# Shaping a minibinder against a beetle carboxypeptidase inhibitor

The starting design is a helical minibinder of 71 residues that lays its first and third helices against a carboxypeptidase inhibitor from Cucujiformia. Every structure and binding outcome here comes from computational prediction, and none has been measured.

Target sequence: MLPSFVLLFFISSTAFSIESNFYREEPCANVRGYCVLEKECPHSVESSFKQLCRNQMNEGAVCCQNFPTKQLNCLQLHNECKRKSECPDFINLGQKGCKPGDTCCVLVS

Starting binder: QPNFYFGSIQDLASLLMTLAEEAIEKGEKKEAMEVVEDVKESIKENMKESDIYELSMQLVENMKKYLEKLN

Here is the predicted structure of the unmutated complex.
């Protein structure tokens, strides 16, 4: 691979995609936030919100309110990946980072 | 008339599951579709500022397609 191509690839990947795969933490969920990297939050994060993803702080997680959920993967949406044949179509969110053959299925309690 | 608002995508999915069961068990496809249309309009009127608006609309459209294919 050419050095120039590798450099462009790194810049493009970090600028346009959600790379974090943090799980739900209740303190953050209680304020309708999502645990993401600070750079992935579309606005600045209040210092009081930076501690709401405590179990994942060492990995860079902060609590981001009003985060666009369309960009979140299945685990970040608090759903589960399951076989397409086991998910009714009307609660099927599509791939959302699940492995081939699986789909993101809304958890129904 | 009911005025729907969903605090989570899972709450909406639970309602849709119930409607699907009613459509299958009782053959009430038309009635289920009418509720789904009411839900869609409520989401459009009440949840445009919600962080789950787009996902909620996606599920409602998936439900409409599901009911339309039900024989």
């Amino acid at each position: 691979m050419l050095p120039s191509f590798v450099l462009l690839f790194f810049i493009s990947s970090t600028a346009f995609s959600i790379e974090s795969n943090f799980y739900r933490e209740e303190p953050c969920a209680n304020v309708r936030g999502y645990c993401v990297l600070e750079k992935e939050c579309p606005h600045s994060v209040e210092s009081s919100f930076k501690q709401l993803c405590r179990n994942q702080m060492n990995e860079g997680a902060v609590c981001c309110q009003n985060f666009p959920t369309k960009q979140l993967n299945c685990l970040q949406l608090h759903n589960e990946c399951k076989r397409k044949s086991e998910c009714p179509d009307f609660i099927n969110l599509g791939q959302k980072g699940c492995k081939p053959g699986d789909t993101c299925c809304v958890l129904v309690s | 008339q009911p005025n729907f608002y969903f605090g989570s995508i899972q709450d909406l999915a639970s309602l849709l599951m119930t409607l699907a069961e009613e459509a299958i068990e009782k053959g009430e496809k038309k009635e289920a579709m009418e509720v789904v249309e009411d839900v869609k309009e409520s989401i459009k009127e009440n949840m445009k500022e919600s962080d789950i608006y787009e996902l909620s609309m996606q599920l409602v459209e998936n439900m409409k397609k599901y009911l339309e294919k039900l024989n």

The site consists mostly of loops. The binder's L16, M17 and A20 on helix 1 and N62, M63 and Y66 on helix 3 surround the target's F90. Binder residues I9, A13, L55 and L59 cover a hydrophobic stretch formed by target L77, I91, L93 and V106, while the binder's Q10, D51, Q58 and N62 supply hydrogen bonds. Each variant is made from the best design so far, called the parent, and compared with it.

## Around the target's F90

A20I, on helix 1, is predicted to weaken binding. The parent's alanine rests against target F90, and the variant cannot be placed reliably on the target. A branched isoleucine may need more room than this spot beside the ring offers.

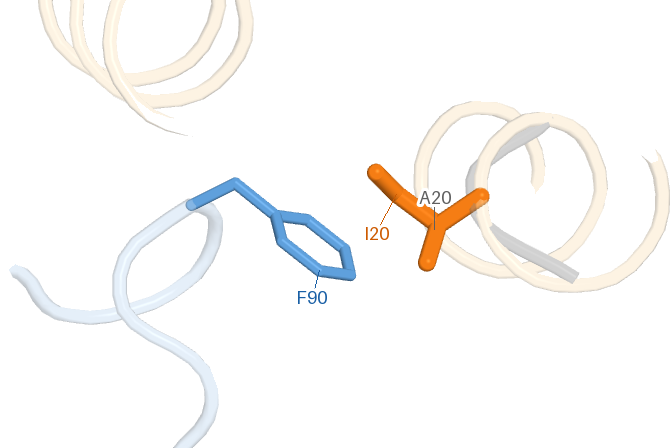
A20I laid onto the parent's pose beside target F90, with the old side chain in gray, the new one in orange and target residues in blue. Dashes in these pictures mark polar contacts in a single prediction; the discussion ignores those that don't recur across predictions.

L16W/N62Y scores far below the parent. Both original residues touch target F90, and N62 also hydrogen bonds to the backbone of target N92. No dependable pose emerges. Two added aromatics plausibly crowd F90, though their effects cannot be separated.

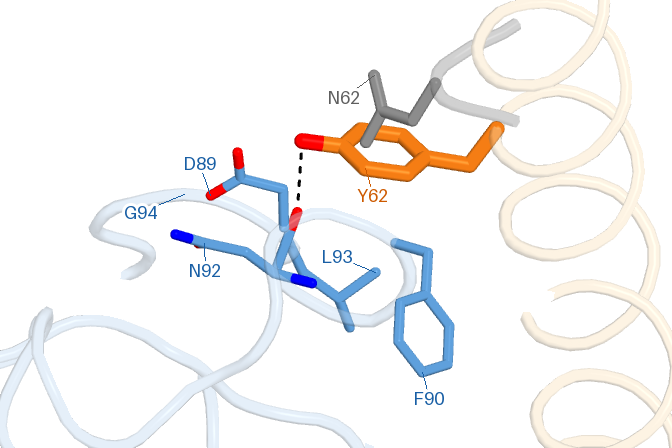
N62Y with target D89, F90, N92, L93 and G94.

With N62Q, predicted binding is stronger. Glutamine gives up asparagine's contact with target F90 but hydrogen bonds to the backbone of target D89 as well as N92. Its extra methylene probably lets the amide reach across the loop. Although binder L59 loses touch with target V106, this variant becomes the parent.

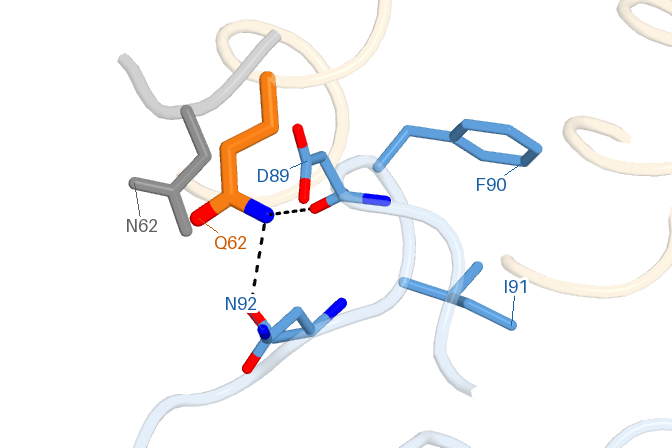
N62Q with target D89, F90, I91 and N92.

## Along helices 1 and 2

Q10Y is predicted to bind far worse. In the parent, Q10 hydrogen bonds to target N79 and the backbone of L77 and H78, and it leans on V106. The variant's placement is uncertain, but a rigid phenol seems a poor substitute for a flexible amide that serves several polar partners.

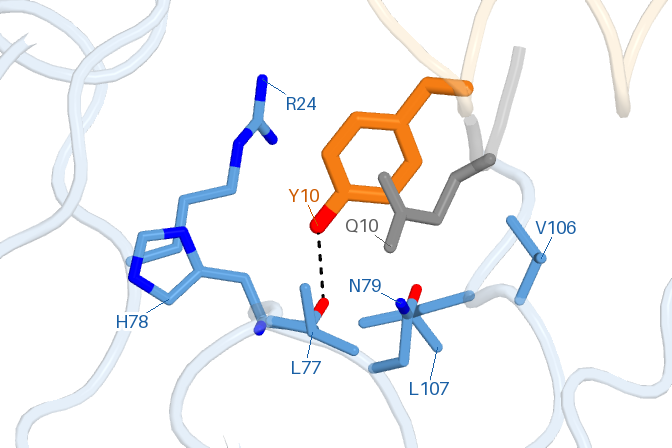
Q10Y among target R24, L77, H78, N79, V106 and L107.

E41K leaves predicted binding about the same and is not kept. Neither side chain at this helix 2 position holds a contact with the target, which may be why reversing the charge matters so little.

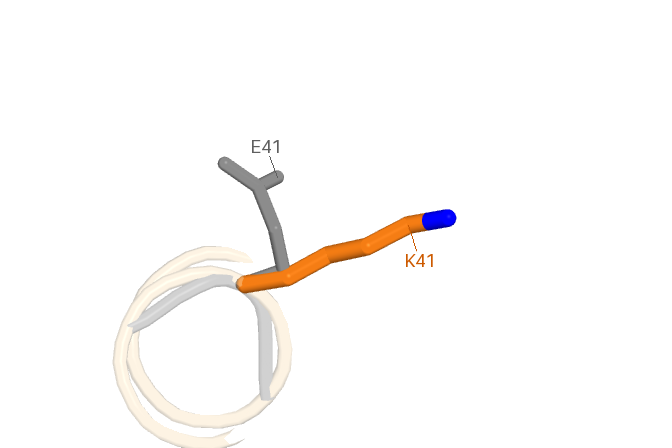
E41K with the parent laid onto the variant's pose and no target residue close enough to draw.

A20S scores level with the parent, which stays in place. Serine meets target F90 as alanine does, and binder Q10 picks up a contact with target L107. Set beside A20I, this suggests that small size matters more than hydrophobicity at position 20.

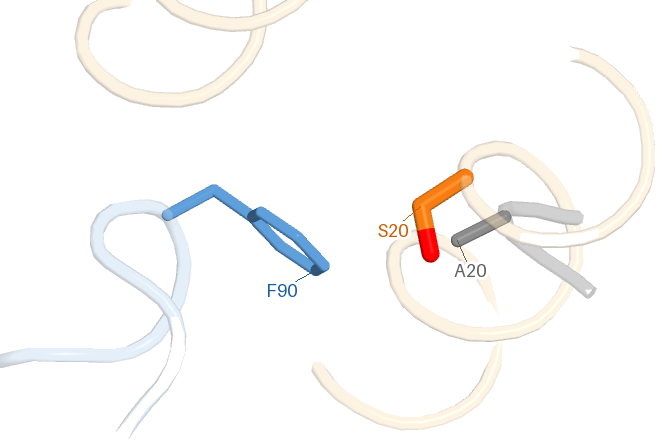
A20S beside target F90.

Predicted binding is weaker with I9S. Isoleucine sits against target V106, whereas serine only grazes it. Binder Q10, M17 and L55 gain contacts with target L107, P88 and L93 respectively, but these apparently do not repay the lost hydrophobic cover near the start of helix 1.

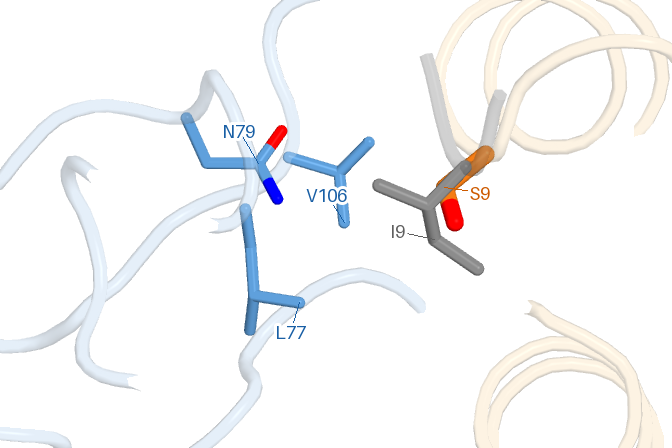
I9S with target L77, N79 and V106.

## The hydrophobic faces of helices 1 and 3

L59F/Q62I is far inferior by the score. The parent's L59 nestles against target I91 and L93, while Q62 bonds to the backbone of the same loop. Isoleucine cannot make those side-chain hydrogen bonds, and phenylalanine may be too bulky for leucine's place. Without a trustworthy pose, either swap could be responsible.

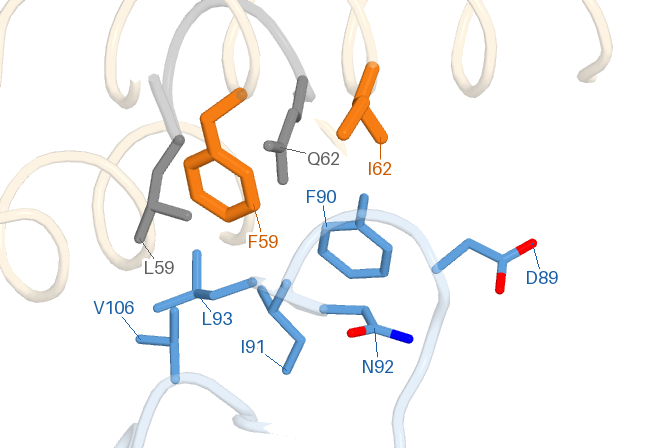
L59F/Q62I with target D89, F90, I91, N92, L93 and V106.

L55V/Y66R, on helix 3, is predicted to weaken binding sharply. The shorter valine touches target L93 in place of L77, and arginine takes over tyrosine's contact with F90. Binder Q58 gains a contact with target L93, and Q62 a bond to the F90 backbone. On helix 1, however, Q10, A13 and L16 lose target V106, I91 and F90 respectively. The pattern suggests that the binder shifts at the expense of its first helix.

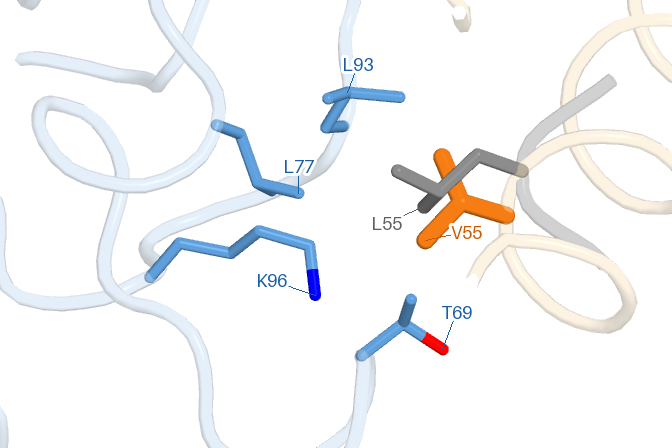
L55V with target T69, L77, L93 and K96.

A13G/A20S/Y66W is predicted to bind better, and all three swaps are carried forward. Where alanine 13 presses on target I91 and V106, glycine only brushes them and V108, and binder Q10 loses its V106 contact. S20 and W66 both stay against target F90. Tryptophan may offer that ring a broader surface, and glycine may let the helix settle differently. A20S alone makes little difference, which points toward the other swaps or the combination without singling one out.

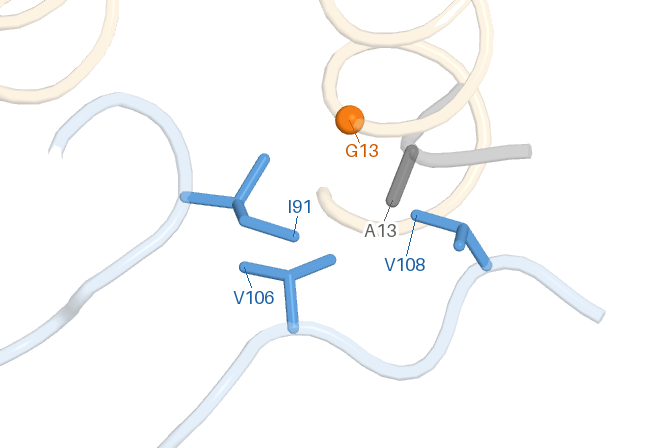
A13G with target I91, V106 and V108.

G7Q/G13R scores far below this new parent. The backbone of binder G7, in the loop before helix 1, hydrogen bonds to target R32, and G13 lies over target I91, V106 and V108. The variant has no reliable placement. Arginine would bring bulk and charge to a nonpolar patch, while glutamine might disturb a loop shape that glycine allows.

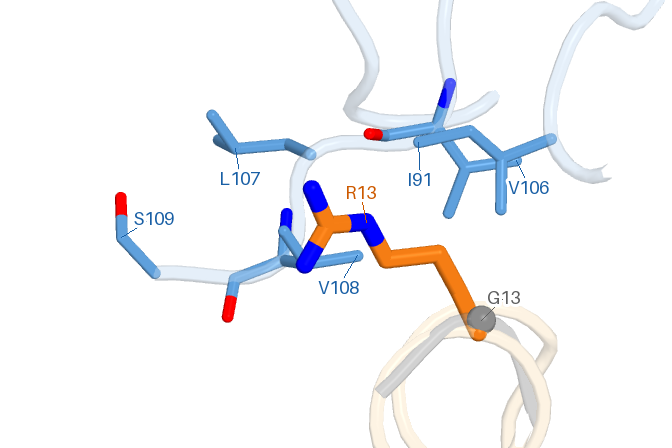
G13R laid onto the parent's pose, with target I91, V106, L107, V108 and S109.

E41K, made in the current parent, again has no clear effect on predicted binding. The position still makes no lasting contact with the target, and glutamate stays.

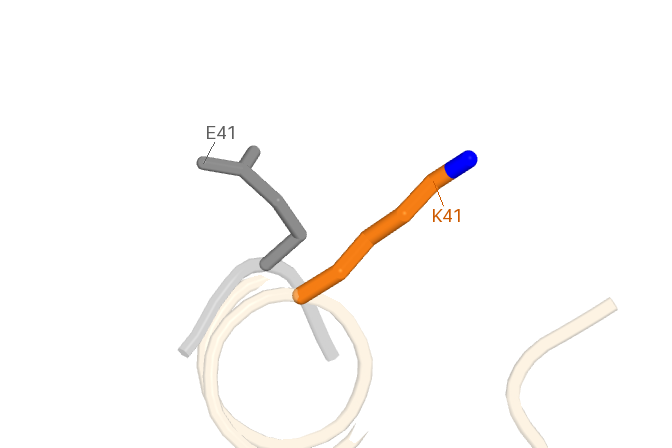
E41K, with no target residue near enough to draw.

With L55R/L59Y, predicted binding is much weaker. The parent's L55 rests on target T69 and L77, and its L59 on I91 and L93. The new pose is too uncertain to read, but larger, more polar side chains probably fit this largely hydrophobic surface less well than the leucines do.

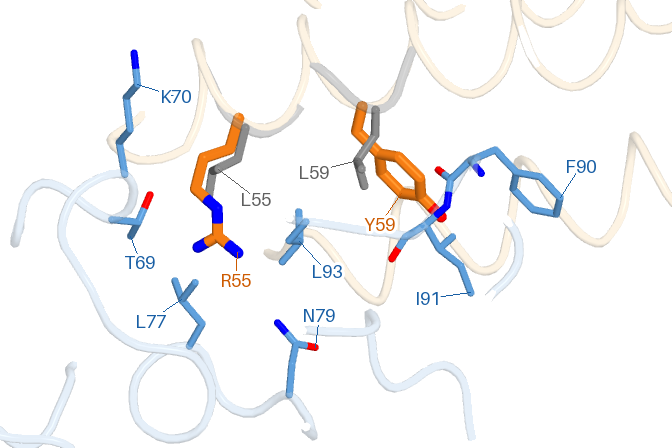
L55R/L59Y laid onto the parent's pose, with target residues including T69, L77, I91 and L93.

## The polar contacts at binder positions 10 and 62

Q10R/Q58N is predicted to bind far worse. Arginine keeps glutamine's contact with target L107 and bonds to its backbone, but abandons the hydrogen bonds to L77, H78 and N79. Binder Q58 only skims target N92 and L93, and the shorter asparagine holds no contact. Binder Q62 also loses its bonds to target D89 and N92. The result fits a preference for glutamine at position 10, as Q10Y suggests, although Q58N may contribute.

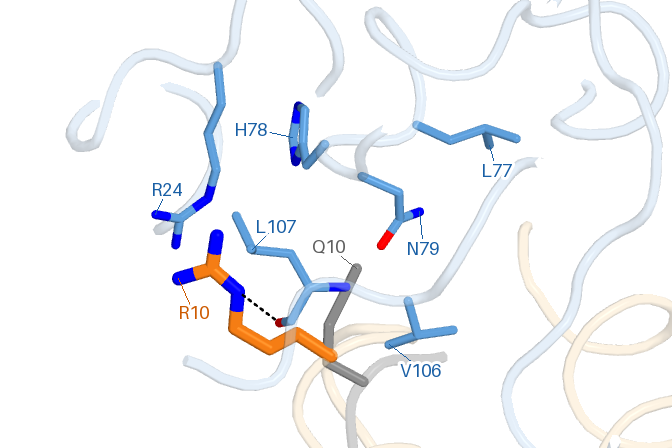
Q10R among target R24, L77, H78, N79, V106 and L107.

V35I/Q62L scores about the same as the parent and is not adopted. Position 35, on helix 2, stays clear of the target. Leucine 62 trades the hydrogen bonds to target D89 and N92 for packing against F90, and binder M17 reaches target P88. The added nonpolar contact may roughly offset the lost bonds.

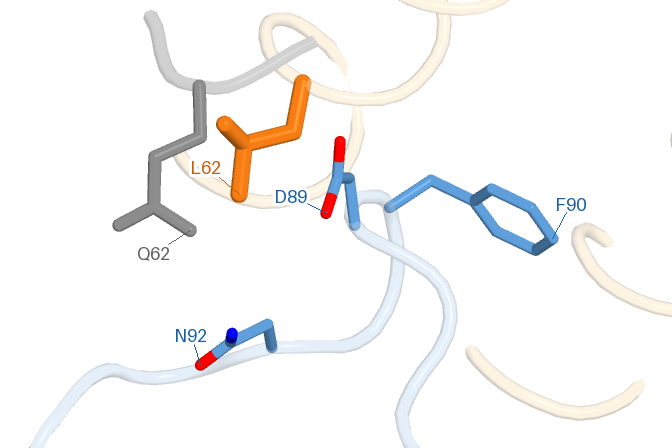
Q62L with target D89, F90 and N92.

L15F/Q62L is predicted to strengthen binding and becomes the parent. Again L62 meets target F90 and M17 meets P88, and this time binder L59 also regains target V106. Neither leucine nor phenylalanine at position 15 keeps a contact with the target. The contrast with V35I/Q62L hints that F15 helps indirectly, perhaps by adjusting how the helices fit together, but L15F is never tested alone.

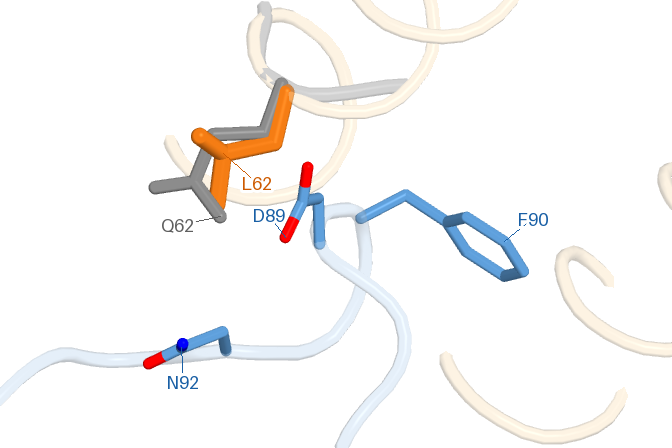
Q62L beside target D89, F90 and N92.

## From the binder's outer positions to helix 3

Y5I/E22M/K44E is inferior to the parent by the score. The swaps lie in the opening loop, helix 1 and helix 2, and none of these positions steadily touches the target before or after. The contacts do not explain the loss.

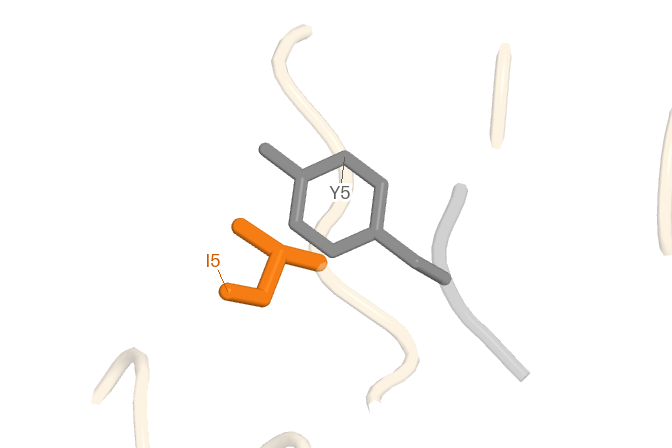
Y5I, with no target residue close enough to show.

For T18K/M47Q, predicted binding is weaker. Position 18 on helix 1 and position 47 in a loop hold no target contact in either design. Elsewhere, binder S14 gains a hydrogen bond to target S109, while binder D51 stops packing against target T69. A small change in seating is possible, but the cause is unclear.

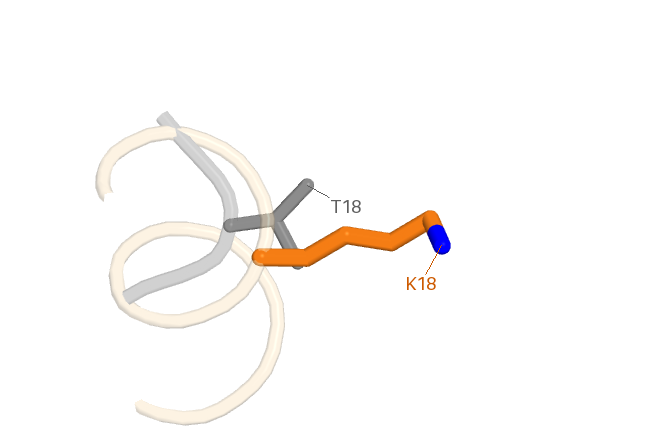
T18K, with no target residue within drawing range.

Q58E/M63V is predicted to weaken binding greatly. Glutamine 58 lightly touches target N92 and L93, and glutamate grazes only L93. Valine 63 still meets target F90, but binder L16 loses F90 and M17 loses target P88. A short, branched valine may support the pocket less well than flexible methionine, though the new charge at position 58 could also be costly.

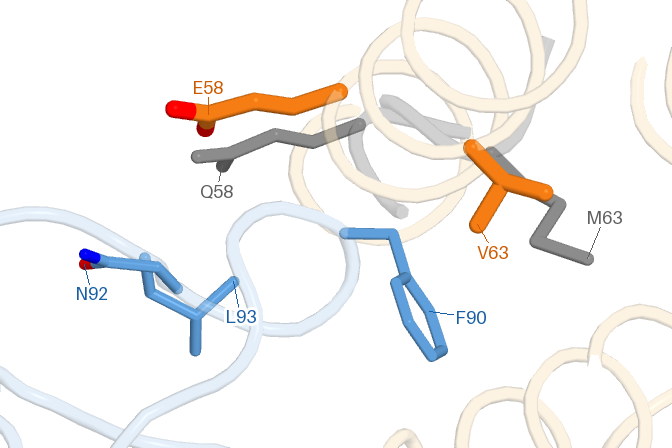
Q58E/M63V with target F90, N92 and L93.

## What this target wants from a binder

The best design overall is the L15F/Q62L variant, which differs from the start by A13G/L15F/A20S/N62L/Y66W. It scores far above the starting design, and its interface is predicted with confidence.

Final binder: QPNFYFGSIQDLGSFLMTLSEEAIEKGEKKEAMEVVEDVKESIKENMKESDIYELSMQLVELMKKWLEKLN

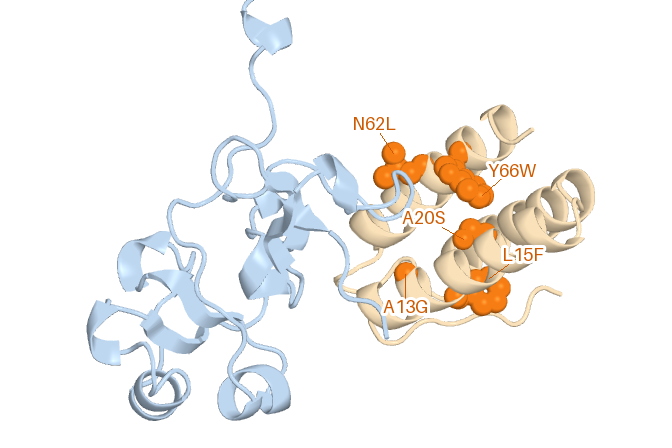
The final complex, with the target in pale blue, the binder in pale orange and the side chains that differ from the start as orange spheres.

The predictions favor a snug, mostly hydrophobic pocket for the target's F90, built from binder L16, M17, S20, L62, M63 and W66, with M17 also touching target P88. Position 20 suits a small residue, either alanine or serine. Position 62 can use glutamine to bond to the loop's backbone or leucine to lie against the ring, and every parent keeps an aromatic at 66.

Beside that pocket, the predictions favor leucines at binder positions 55 and 59 to cover target L77, I91, L93 and V106, isoleucine over serine at 9, and a very small residue at 13. The best-supported polar anchor is binder Q10, bonded to target L77, H78 and N79. In the final model, binder D51 also bonds to target Y34 and T69, and binder K69 forms a salt bridge with target D89, though no variant tests either position.

The swaps to avoid, by these predictions, are those that replace the amide of Q10 or put a bulky residue at 20. Large predicted losses also accompany aromatics at 16, 59 or 62, arginine at 13, 55 or 66, and valine at 55 or 63. Those all come from paired swaps, so each is a reason for caution whose individual cost remains unknown.